# Editing a nanobody against a Sphingomonas ferredoxin

The target is a (2Fe-2S) ferredoxin from Sphingomonas.

Target sequence: MPSITYIQQDGVAVSADALPLMTLMETALMGGVDGIIGTCGGICSCATCHVWIDPAWADRLEAPNAEEAEMIEGLVHRQPTSRLGCQVALNEALDGLIVRVPPAE

Starting nanobody, numbered sequentially along its chain: EVQLVESGGGLVQAGGSLRLFCAASGFTGRPKFTAWLRQAPGKRREWVALIYREDLIYYADSVKDRFTISRDNAKNTVSLQMNSLKPEDTAIYFCARLYGSSAFLWGQGTQVTVSS

Modelled complex:
């Protein structure tokens, strides 16, 4: 199971193991990460699962699709490494992935 | 609107048992997964039990062999049987459900307090 590290707004790092078939958002919710809410349940209609991918990892993820990219464009705290955590599927290739929790929108 | 409601919490002595229930109202098709999580005062929320679809069950090591998650399809509920309870099991217990590609839902939680 891949292990994911979430760096919270207060600087505290939380590590969580991705259970089978879970996304970055679901793994954060199950791991109790502060600042990731997942209000829309992963249908890509809100920004409550917004994360910044660590730059060392950004090129190892598939690019966001047009729907996700459009949502990201509307975010106040968007960065080049922004993703919606509900759209990032986890697998063993992402073991050690580091993400940062942005401020609330 | 779809809502999850937890119930069955309460005060129990160490070594005792409780059964928690999670009921869904509104449209409740078949969830991708259902989970129980808990949050103790001053601690991070942690998962304790998970049913993925209908045939994969996972438990956190801290509750393995003491807790049992199950579904009741007739009542559209999920339950958590908690045996051999310890003071460190004291927390607010939440149920969560994920439906297909749509909603990740949380309940309001139910308090479990285990006295020594």
């Amino acid at each position: 199971m891949p292990s994911i590290t979430y760096i919270q707004q207060d600087g505290v790092a939380v590590s969580a193991d991705a259970l089978p078939l879970m996304t970055l958002m679901e793994t954060a919710l199950m791991g109790g990460v502060d600042g990731i809410i997942g209000t829309c349940g992963g249908i890509c209609s809100c920004a409550t699962c917004h994360v910044w991918i660590d730059p060392a990892w950004a090129d190892r993820l598939e690019a966001p699709n047009a729907e996700e990219a459009e949502m990201i464009e509307g975010l106040v705290h968007r960065q080049p490494t922004s993703r919606l955590g509900c759209q990032v599927a986890l697998n063993e290739a992402l073991d050690g992935l580091i993400v940062r929790v942005p401020p609330a929108e | 609107e779809v809502q999850l409601v937890e119930s069955g919490g309460g005060l129990v002595q160490a070594g005792g048992s409780l059964r928690l229930f999670c009921a869904a109202s509104g449209f409740t098709g078949r969830p991708k997964f259902t989970a129980w999580l808990r949050q103790a005062p001053g601690k991070r929320r942690e998962w304790v039990a998970l049913i993925y679809r209908e045939d994969l069950i996972y438990y956190a090591d801290s509750v393995k062999d003491r807790f049992t998650i199950s579904r009741d399809n007739a009542k559209n509920t999920v339950s958590l049987q908690m045996n051999s309870l310890k003071p460190e099991d004291t927390a607010i217990y939440f149920c969560a459900r994920l439906y297909g590609s749509s909603a990740f839902l949380w309940g309001q939680g139910t308090q479990v307090t285990v006295s020594s």

All structures and binding effects described here come from computational prediction, not from laboratory measurement.

## F to N at position 104

What happens when an aromatic ring in the binder's CDR3 loop becomes a small amide? Predicted binding is stronger, and the edit is carried forward. The ring rested against target L29 and M30, whereas asparagine meets target C44 in a shifted pose. The benefit may come from this repositioning.

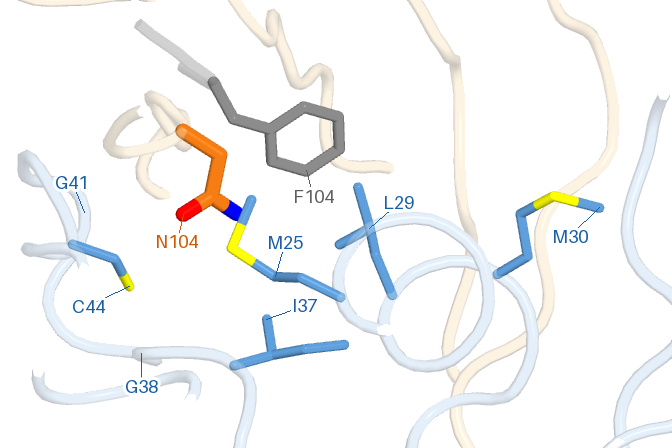
F (gray) to N (orange) at position 104, with target residues in blue, including L29, M30 and C44. Here and below, any dashes link polar atoms that lie close in one sampled model; the discussion ignores those that don't recur across predictions.

## L to R at position 50

Can arginine replace this CDR2 leucine? The variant underperforms badly in silico and is dropped. Leucine grazed target L19 and M22, a hydrophobic patch that probably suits a long, charged side chain poorly. The variant cannot be placed reliably, so its contacts are unknown.

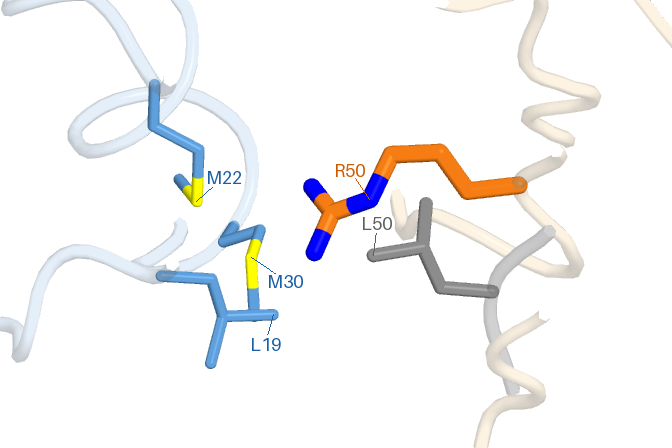
L to R at position 50, with target L19, M22 and M30.

## S to G at position 101

Does removing this CDR3 side chain matter? The edit is predicted to be harmless but brings no clear gain, so it is not kept. Faint contacts with target C46, C86 and Q87 become equally faint ones with M25, G38 and C86, suggesting that serine contributes little.

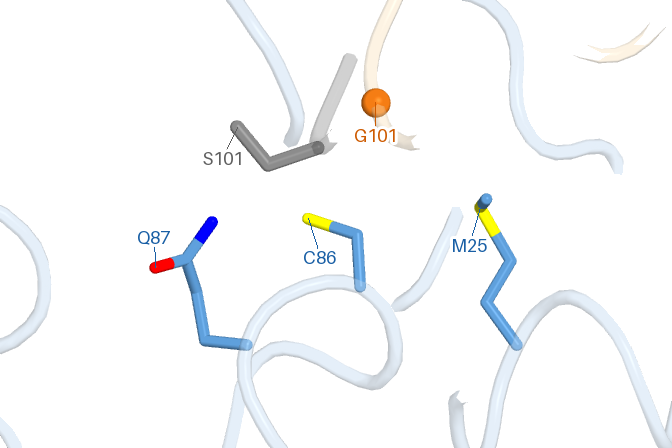
S to G at position 101, with target M25, C86 and Q87.

## S to D at position 101

What about a negative charge at the same spot? Predicted binding is much stronger, making this the best design so far. Aspartate only brushes target M25, C46, C86 and Q87, so its effect may be indirect. Elsewhere, binder K32 meets target L21, binder A35 meets target M30, and binder Y52 gains a hydrogen bond to the backbone of target P20.

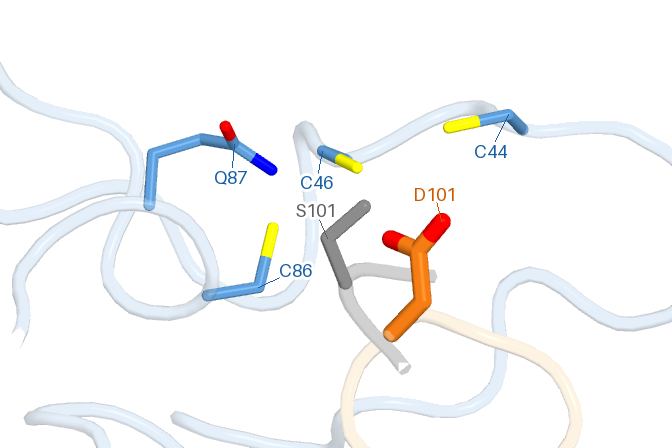
S to D at position 101, with target C44, C46, C86 and Q87.

## G to W at position 100

How does tryptophan fare in place of a CDR3 glycine? It is predicted to weaken binding greatly, and glycine stays. Glycine's backbone hydrogen bond to target E26 gives way to light contact with target C40 through I43. The pose moves and binder K32 loses target L21, perhaps because the loop must rearrange around the bulky ring.

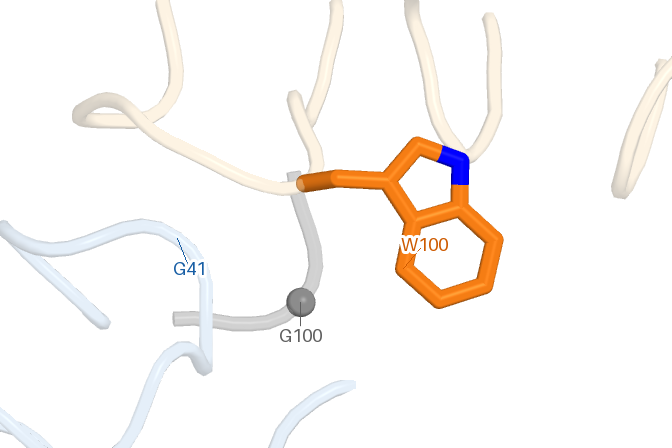
G to W at position 100, with target G41 and the old binder laid onto the new pose.

## L to M at position 50

Is flexible methionine a substitute for the CDR2 leucine? This variant is expected to be a far weaker binder and is set aside. Leucine rests on target L19, while methionine also reaches M22 and M30. However, binder Y52 and G100 lose their hydrogen bonds to target P20 and E26, which may outweigh the added hydrophobic contact.

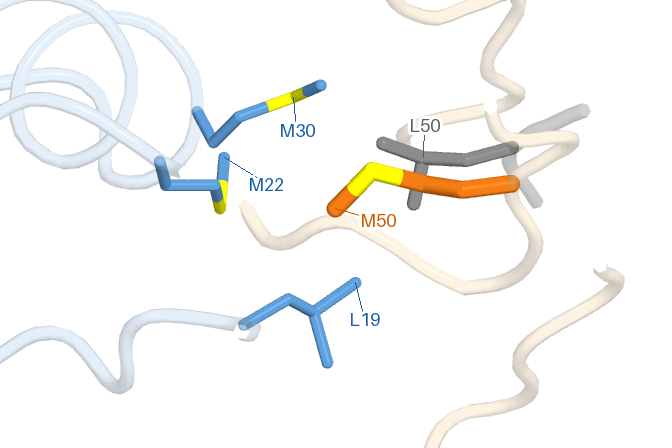
L to M at position 50, with target L19, M22 and M30.

## F to H at position 33

What does a smaller, more polar ring do in CDR1? Predicted binding is much weaker, so phenylalanine remains. It spans target M22, E26 and M30, of which histidine keeps only M22. Binder R44 also loses hydrogen bonds to target Q8 and G32. The methionines probably favor a nonpolar ring.

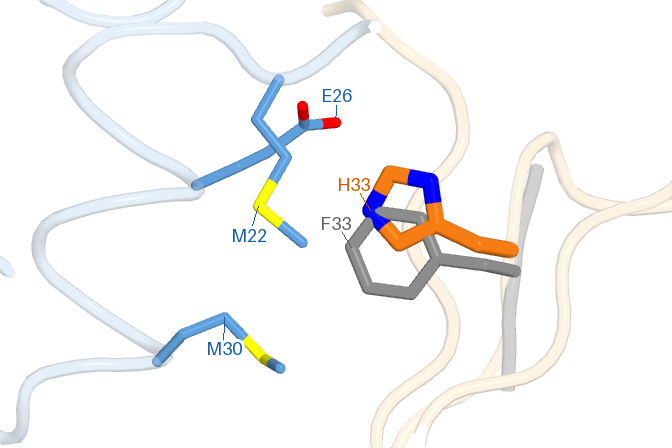
F to H at position 33, with target M22, E26 and M30.

## L to F at position 50

Does an aromatic ring suit this CDR2 site? The edit is predicted to be very harmful and is discarded. Phenylalanine reaches target M22 as well as L19, but the pose shifts, binder W47 leaves target M30, and binder R44 and Y52 lose hydrogen bonds. All three replacements are longer or bulkier than leucine, which suggests limited room.

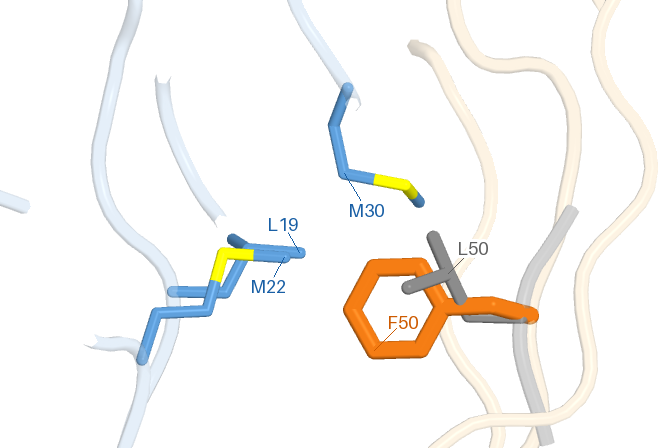
L to F at position 50, with target L19, M22 and M30.

## K to Y at position 32

Can tyrosine take over from this CDR1 lysine? The variant underperforms the best design so far in silico, and lysine stays. Lysine forms a salt bridge with target E26 and a hydrogen bond to the backbone of target L21. Tyrosine hydrogen bonds to E26 in an altered pose, but gives up both L21 and the charge pairing, a plausible source of the cost.

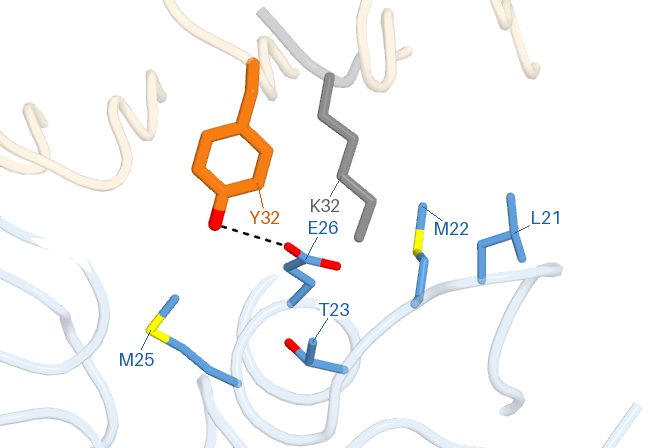
K to Y at position 32, with target residues including L21 and E26.

## L to V at position 98

What follows from shortening this CDR3 leucine? Predicted binding is far weaker, and the edit is dropped. Leucine skims target E26, L29 and M30, while valine settles against E26 alone. Binder R44 and G100 lose hydrogen bonds, possibly because valine's branching near the backbone changes how the binder sits.

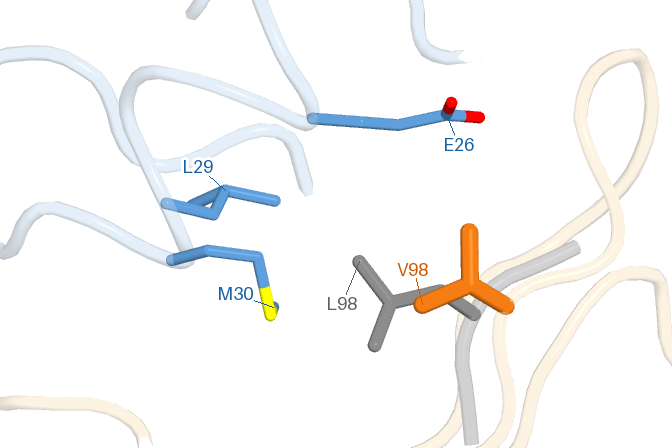
L to V at position 98, with target E26, L29 and M30.

## S to D at position 102

How does CDR3 respond to a second aspartate? The edit is predicted to weaken binding sharply and is not kept. Serine lightly contacts target G38, T39, C40 and C44, while aspartate grazes only G42, and binder K32, R44 and Y52 lose contacts. Repulsion from neighboring binder D101 may disturb the loop.

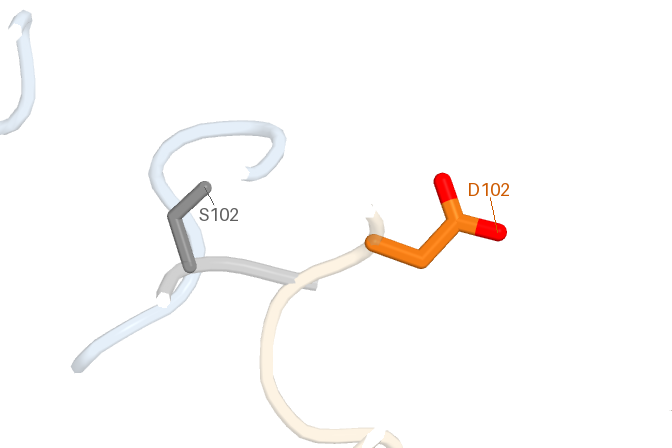
S to D at position 102, with the old binder laid onto the new pose and no target residue near enough to draw.

## D to F at position 101

What if the CDR3 aspartate becomes a hydrophobic ring? The result is expected to be a much weaker binder, so aspartate remains. Phenylalanine presses against target C46 and C86, which aspartate only brushed, yet binder K32 and R44 lose contacts. Tighter local packing does not appear to be what this position needs.

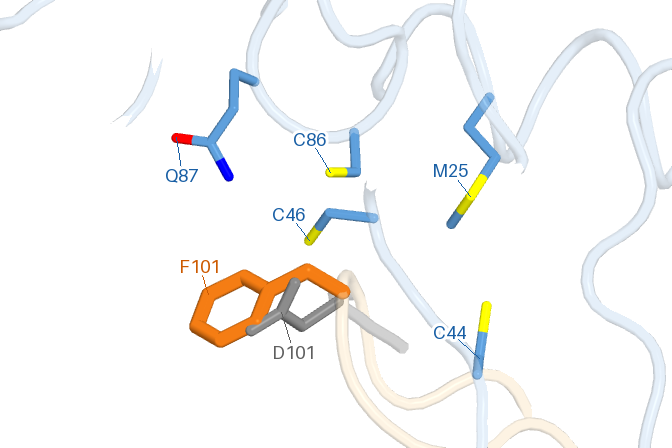
D to F at position 101, with target residues including C46 and C86.

## A to L at position 103

Does enlarging this CDR3 alanine make a difference? It is predicted to be very harmful, and alanine stays. Neither residue contacts the target consistently. Binder K32, R44 and Y52 lose interactions elsewhere, but the local contacts do not explain why.

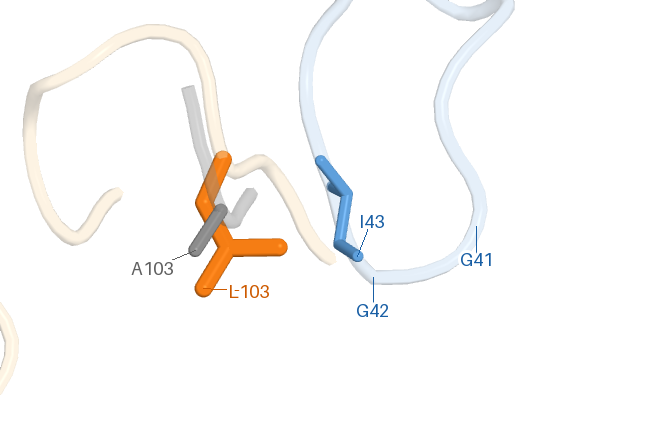
A to L at position 103, with target G41, G42 and I43.

## N to W at position 104

What comes of returning an aromatic ring to this CDR3 position? The variant underperforms heavily in silico and is set aside. In the best design so far, asparagine hydrogen bonds to the backbone of target G38. Tryptophan instead leans on target L29, as phenylalanine did, while the pose shifts and binder K32 loses contacts. A small polar group seems to suit this site better than either ring.

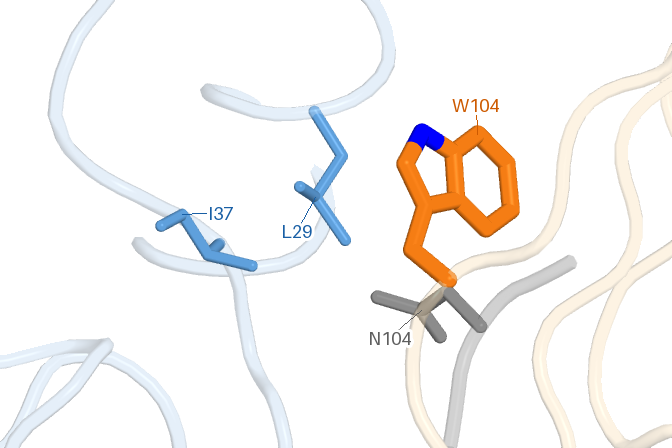
N to W at position 104, with target L29 and I37 and the old binder laid onto the new pose.

## Y to W at position 58

Can one aromatic residue stand in for another in CDR2? Predicted binding is much weaker, so tyrosine is retained. It lies against target L19 and P20, where the larger ring may not fit. With no dependable pose for the variant, that explanation is tentative.

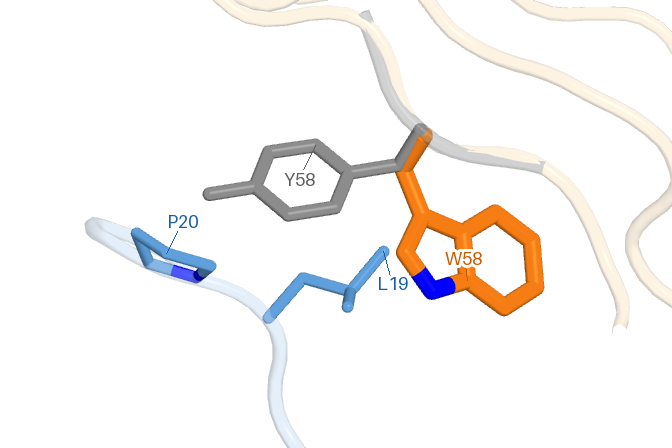
Y to W at position 58, with target L19 and P20 and the variant laid onto the earlier design's pose.

## R to D at position 30

What does reversing a charge in CDR1 do? The variant outperforms the best design so far in silico and takes its place. Neither residue has a lasting target contact. Binder W47 gains a backbone-to-backbone hydrogen bond with target M30, while binder R44 and G100 lose hydrogen bonds and binder Y52 leaves target L21. These mixed changes do not clearly explain the gain.

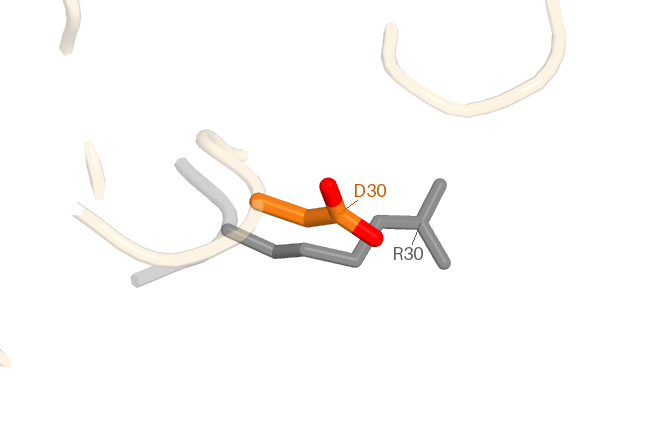
R to D at position 30, with no target residue near enough to draw.

## G to D at position 100

How does aspartate compare with the CDR3 glycine? It is predicted to weaken binding and is not kept. Glycine grazes target E26, G41 and G42, whereas aspartate holds no consistent contact, although binder R44 and Y52 regain interactions. As with tryptophan, losing glycine's compactness or flexibility may be the cost.

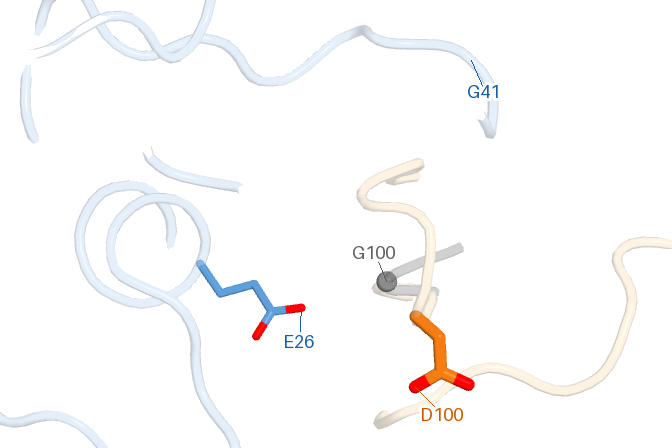
G to D at position 100, with target E26 and G41.

## What this target wants from a binder

The best design overall combines F to N at position 104, S to D at position 101 and R to D at position 30. Its predicted binding is far stronger than the starting design's, and its interface is modelled with confidence.

Final sequence: EVQLVESGGGLVQAGGSLRLFCAASGFTGDPKFTAWLRQAPGKRREWVALIYREDLIYYADSVKDRFTISRDNAKNTVSLQMNSLKPEDTAIYFCARLYGDSANLWGQGTQVTVSS

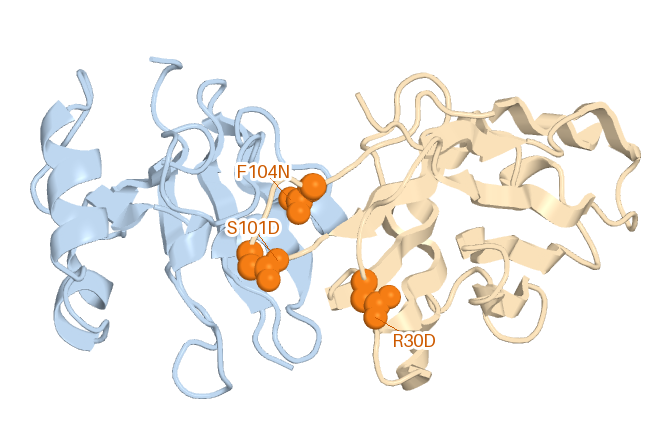
The whole final complex, with the target pale blue, the binder pale orange and the side chains that differ from the start as orange spheres.

The predictions favor a hydrophobic cradle for target M30, built from binder F33, A35, L37, W47 and L98. Binder L50, Y52 and Y58 cover target L19 and P20, while a positive side chain at binder position 32 pairs with target E26. Framework R44 and R45 extend the interface to target V14, L29 and G32.

At the edges, the predictions favor small or polar binder residues: aspartate at 30 and 101, glycine at 100, serine at 102, alanine at 103 and asparagine at 104. They disfavor added bulk at 50, 58, 100 and 103, aromatic rings at 32, 101 and 104, histidine at 33, valine at 98 and aspartate at 102. Extra local packing is a poor trade in these predictions when hydrogen bonds elsewhere are lost with it.